Biochemist: The target, a mechanosensitive ion channel from Methanoculleus, has a lone cysteine in the sequence shown, on a helix beside several glutamates.

Target: MVTLPNSKVSSSVIVNYALPDVKLKIKIPISAAYGSDIKRVKEILIEIGCEAAARSKYVLSDPAPSAYFLEFGASSLDFMLIIWARAFNLAWDVQDYVNTRVYERFAEEGIEIPFPQMDVHMRE

Starting 65-residue minibinder: SNYMTIRVLRRFLKFIAEALRELDGRDPARTAELKRNYAMTKARLRAKKAAEGVPDDGDDDYYHQ

Here is the predicted structure of the unmutated complex.
């Protein structure tokens, strides 16, 4: 991670280069259709995080990936996968990889991608 | 919140093993890191088996040097 020196207002910034041991938390939101097996969704998400850690030198195995069921959303069950990465600013690439693997694994496991749901009475 | 189950840990060992085979000794620093991650994950699996009363008969070895 490369940052500029700060004023005393922004006093926690480490100047000027990535530290090899910097651990960045990447939070990836994922949704599944109502009726999905919540335990199985969490397991799949963690497996994908582990796969990312094995396949990319920028994704850490320690801390290990974790998955949380966050809430009952308006049209979906909403989860968060947490992965840790090094300071090469690869969060975009990691999220793209994870979303792609979620799509594939959900299809394999019969877990539906949610569709928007509307109150039809309000729209008629 | 922590779903690093025996099933997940076994899959993780398999992912690391495949990464090591695909790398095929190229990039010595990455190879060493993957081997450390393999050893750490195997230790976690053994601890998880012990905590759950599952025998550790050595059947979870997916990579040989």

Structural biologist: That cysteine is C50. Every structure and binding outcome here is a computational estimate, not a measurement. Each mutant is compared with the reference, the best design so far.

Biochemist: Binder R7, in helix 1, forms a salt bridge with target E43 near target R40. Binder D27, in a loop, grazes K57, and L34, in helix 2, grazes A54. Does R7L+D27W+L34V gain or lose affinity?

Structural biologist: It loses heavily in the prediction, with no reliable pose. Leucine cannot keep the salt bridge, though any of the substitutions could be responsible.

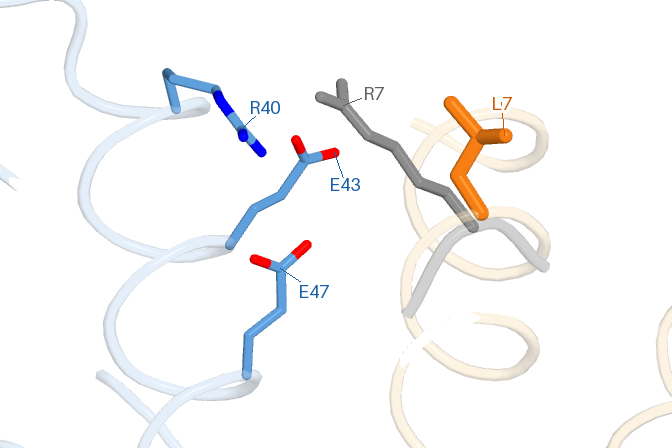
R7L overlaid on the reference pose near target R40, E43 and E47, with the old side chain gray, the new orange and target residues blue. Only one of the repeated predictions is pictured each time, with dashes for its possible hydrogen bonds; only those that persist from model to model count as bonds in the text.

Biochemist: Binder R30, in helix 2, hydrogen-bonds to the backbone of target A53, A54 and S56 and rests against K57. A19, in helix 1, brushes A54. How would R7E+A19S+R30V fare?

Structural biologist: Likely far worse, with no dependable placement. Valine's side chain cannot donate those bonds, and glutamate probably repels target E43.

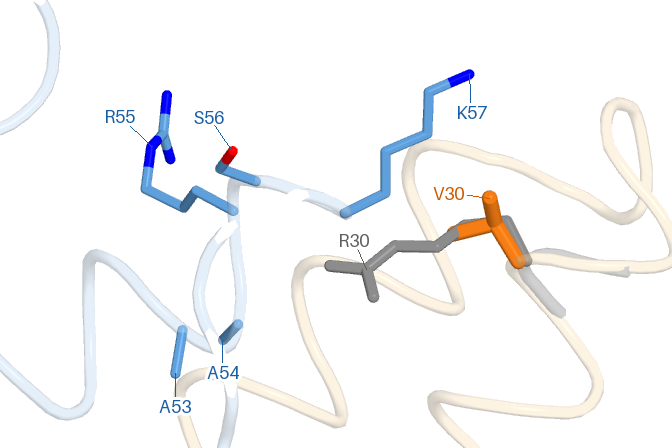
R30V overlaid on the reference pose beside target A53 through K57.

Biochemist: Binder L34 and R44, both in helix 2, only skim target A54 and A64. Is L34F+R44W a gain, a loss or neutral?

Structural biologist: A large predicted loss, leaving the pose uncertain. The rings may be too bulky, but such faint contacts explain little.

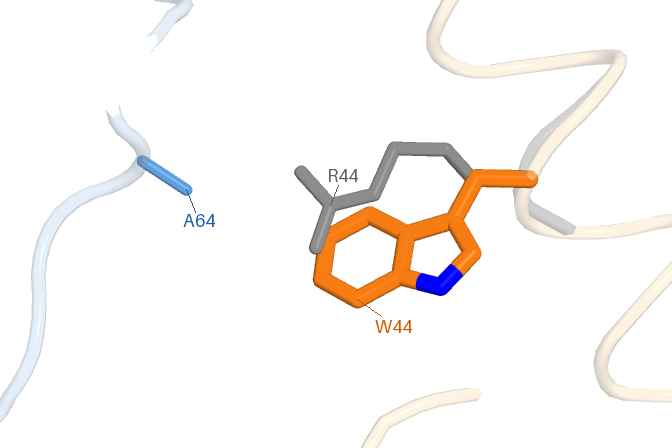
R44W overlaid on the reference pose near target A64.

Biochemist: The binder's terminal S1 grazes target A67, as A19 does A54. Should S1D+A19F be avoided?

Structural biologist: Yes, predicted binding drops sharply and no clear pose emerges. Phenylalanine might crowd A54, though the aspartate could also matter.

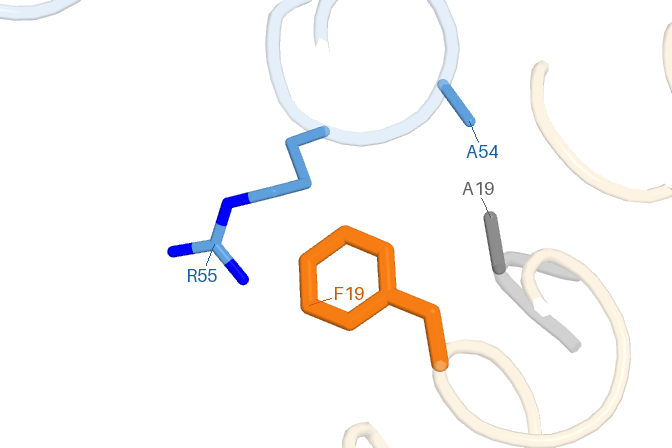
A19F near target A54 and R55.

Biochemist: A19M+R30E+M40R changes the binder's light A54 contact, its backbone-binding arginine and a helix 2 methionine with no steady partner. Does complementarity improve?

Structural biologist: No, modelled binding is much worse, with no settled pose. I suspect R30E, since glutamate cannot donate hydrogen bonds to backbone carbonyls.

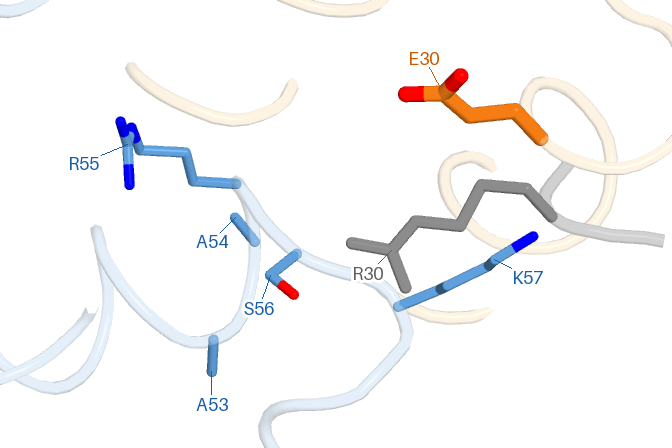
R30E beside target A53 through K57.

Biochemist: Binder F12, in helix 1, lies against target C50, while R7 pairs with E43. Does R7S+F12M gain or lose affinity?

Structural biologist: It is predicted to lose a great deal, and its placement is unresolved. Losing both a charge pair and a rigid ring plausibly loosens helix 1.

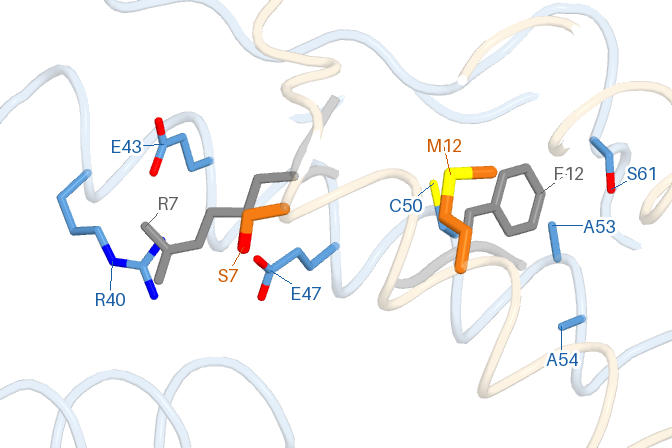
R7S+F12M near target E43, E47 and C50.

Biochemist: Binder E33, in helix 2, makes a salt bridge with target R86, and D27 brushes K57. How would D27S+E33A do?

Structural biologist: Likely far worse, without a trustworthy pose. Both remove acids near target bases, and E33's stronger contact makes it the likelier cause.

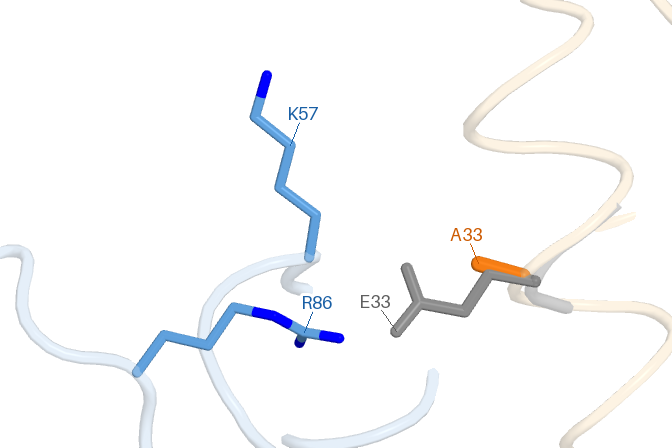
E33A overlaid on the reference pose near target K57 and R86.

Biochemist: R7E+F12M+K14R alters the binder's partners for E43 and C50, plus a helix 1 lysine with no lasting contact. Gain, loss or neutral?

Structural biologist: A steep predicted loss, with no convincing pose. An acid facing target E43 and E47 seems unsuitable, though its effect isn't isolated.

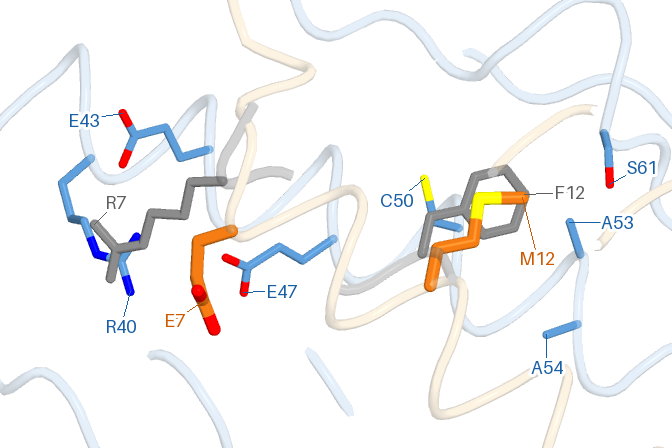
R7E+F12M near target E43, E47 and C50.

Biochemist: Binder F15, in helix 1, covers target C50 and E51. N37, in helix 2, touches and hydrogen-bonds to S61, while loop residue D24 has no steady partner. Should F15M+D24G+N37G be avoided?

Structural biologist: No, it boosts predicted binding and becomes the reference. M15 keeps the same partners, G37 only grazes S61 and D62, and G24 stays free. Binder F12 now reaches P65, R30 adds a bond to V59's backbone, and Y3 trades K39 packing for a hydrogen bond to K42. Smaller, more flexible residues may let the helices settle closer, but the credit is shared.

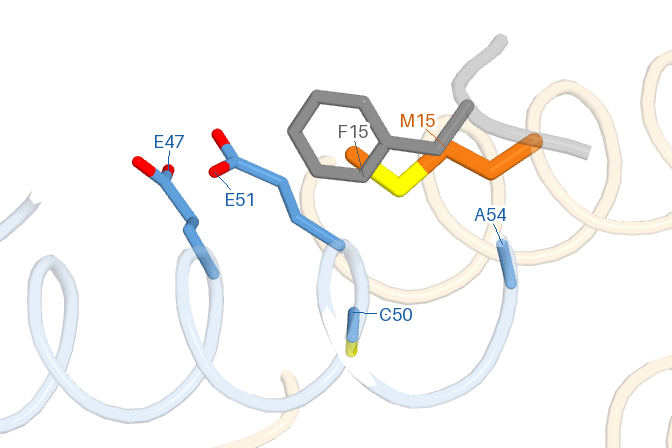
F15M near target E47, C50, E51 and A54.

Biochemist: In this reference, binder M40 leans on target D62, and loop residue D59 has no steady contact. Does M40R+D59A improve complementarity?

Structural biologist: Yes, computed binding improves, and both are carried forward. R40 keeps the packing and adds a salt bridge to D62, the probable benefit, since A59 stays unengaged. M40R's earlier poor showing may therefore reflect the accompanying substitutions.

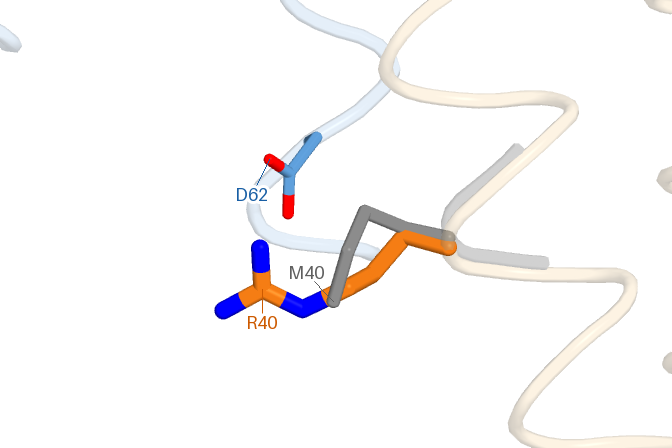
M40R beside target D62.

Biochemist: Binder A19 now rests on target A54, and R30 holds the backbone. E33 lies against L60 and S61, hydrogen-bonding to S61 and to the backbone there and at D62. Does A19V+R30K+E33K gain or lose affinity?

Structural biologist: Predicted affinity falls greatly, and no pose is reliable. Lysine probably cannot reproduce arginine's spread of hydrogen bonds, and at 33 it replaces an acceptor with a donor.

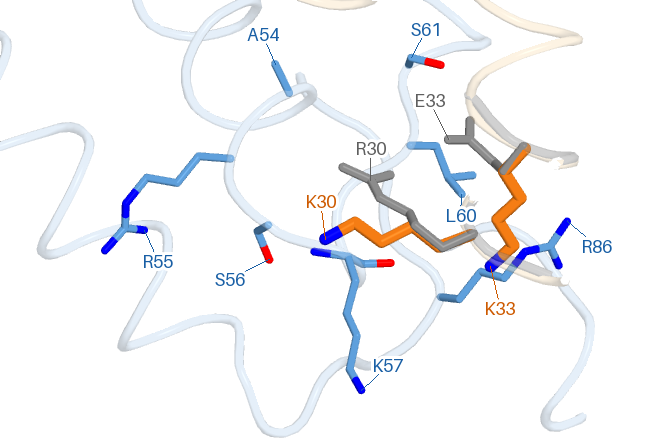
R30K+E33K overlaid on the reference pose near target A54, S56, L60 and S61.

Biochemist: Binder F12 nestles among target C50, A53, S61 and P65, while D27 skims K57. How would F12Y+D27E fare?

Structural biologist: Likely much worse, with its placement in doubt. Both look conservative, but that snug, largely nonpolar pocket may not accommodate a hydroxyl.

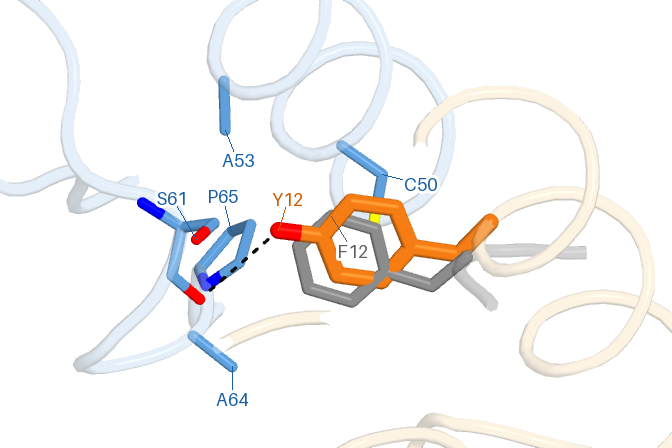
F12Y among target C50, A53, S61, A64 and P65.

Biochemist: In the binder's opening loop, Y3 touches target K39 and T5 grazes E43. R10, in helix 1, has no regular partner. How would you label Y3E+T5S+R10K?

Structural biologist: A predicted gain, and the new reference. E3 and K10 make no steady contact, and S5 still grazes E43. However, binder N2 now meets Y68 and M4 meets P65, so the loop may be repositioning. No single substitution clearly explains it.

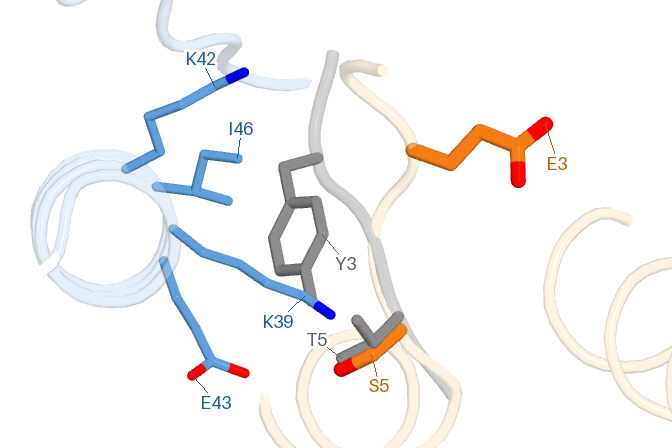
Y3E+T5S near target K39, K42, E43 and I46.

Biochemist: Binder E33 grips the target's S61 loop, G37 skims it, and R40 pairs with D62. Should E33V+G37Y+R40K be avoided?

Structural biologist: Yes, modelled binding plunges and the pose is unresolved. Lysine keeps the charge, but valine gives up side-chain hydrogen bonds and tyrosine may crowd the loop.

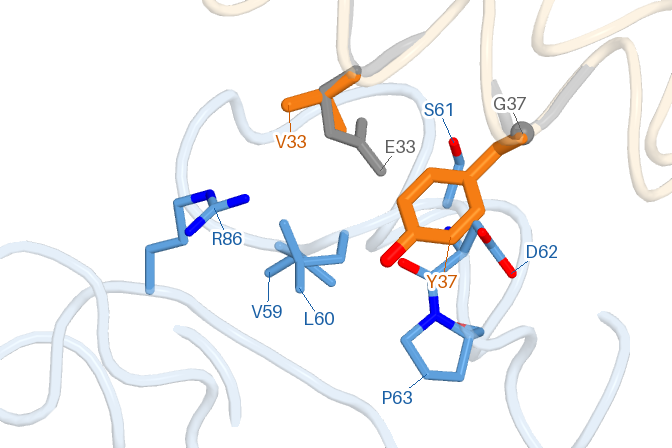
E33V+G37Y overlaid on the reference pose near target L60, S61 and D62.

Biochemist: Binder R7 now bridges target E43 and E47, while R30 and E33 bond to the target's backbone. Does R7I+R30Q+E33V improve the fit?

Structural biologist: No, predicted binding worsens greatly, with no credible pose. Several polar anchors change together, so I can't apportion the damage.

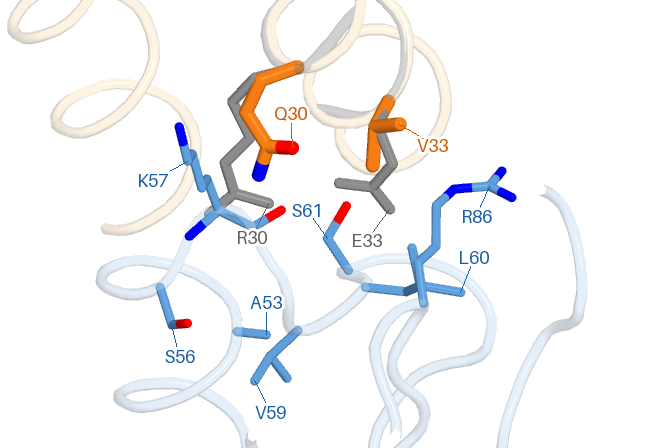
R30Q+E33V overlaid on the reference pose near target A53, S56, V59 and S61.

Biochemist: Binder R36, in helix 2, sits near the like charge of target R86, and G37 brushes S61 and D62. Does R36E+G37H gain or lose affinity?

Structural biologist: It loses badly in the model, lacking a firm pose. Reversing the charge ought to relieve repulsion, so histidine's bulk beside the loop is my tentative explanation.

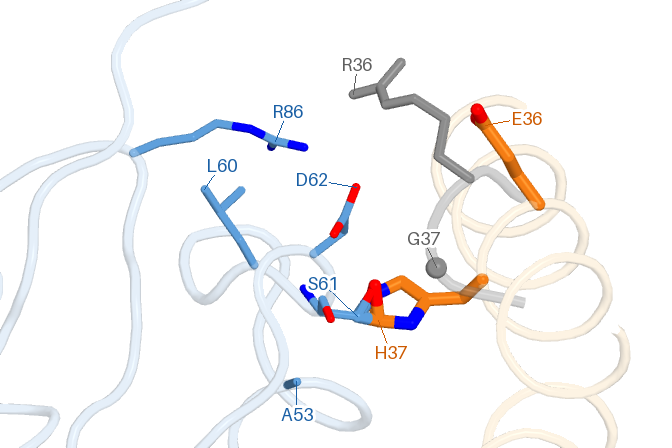
R36E+G37H near target S61, D62 and R86.

Biochemist: Binder N2 contacts target strand residues S66 and Y68, hydrogen-bonding to the latter. S5 grazes E43, and R44 grazes A64. How would N2T+S5Q+R44F do?

Structural biologist: Likely far worse, with no dependable pose. Threonine may fall short of Y68, and a ring at 44 may again fit poorly.

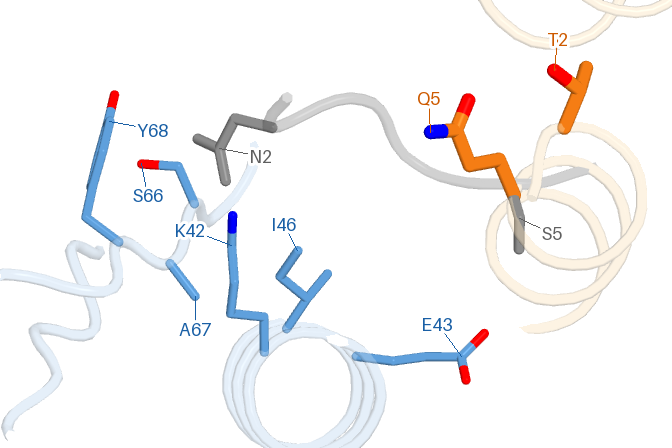
N2T+S5Q overlaid on the reference pose near target E43, S66 and Y68.

Biochemist: R7Y+E33L replaces the binder's salt bridges to E43 and E47 and its hydrogen bonds to the S61 loop. Gain, loss or neutral?

Structural biologist: A large predicted loss. Y7 merely brushes the glutamates, while L33 rests on L60 and R86 without hydrogen bonds. Packing apparently cannot replace those polar contacts.

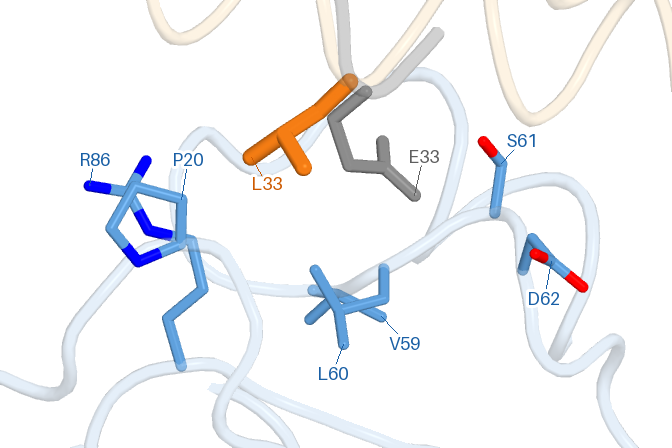
E33L near target L60, S61, D62 and R86.

Biochemist: Which design comes out best, and what does this target want?

Structural biologist: The one carrying Y3E+T5S+R10K+F15M+D24G+N37G+M40R+D59A, predicted to bind far better than the start, with a confidently modelled interface.

Final design: SNEMSIRVLKRFLKMIAEALRELGGRDPARTAELKRGYARTKARLRAKKAAEGVPDDGADDYYHQ

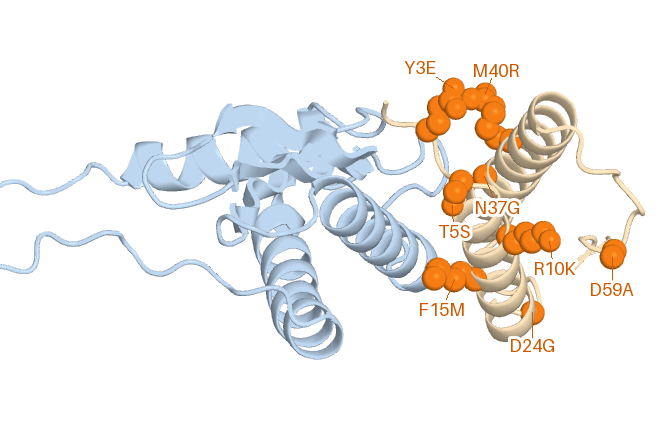
The final complex, with the target pale blue, the binder pale orange and side chains changed from the start as orange spheres.

Structural biologist: The predictions favor a nonpolar core ringed by polar anchors. Binder F12 and M15 cover target C50, with M4 against I46 and P65. Arginines at binder 7 and 11 meet the E43 and E47 patch, and another at 40 meets D62. Binder R30 bonds to the backbone between A53 and V59, E33 holds the S61 loop, and N2 reaches Y68.

They favor keeping binder 19 and 37 small, and disfavor replacing R7, F12, R30 or E33, or putting rings at 34 or 44. Every mutant combines substitutions, so each of these preferences remains an inference.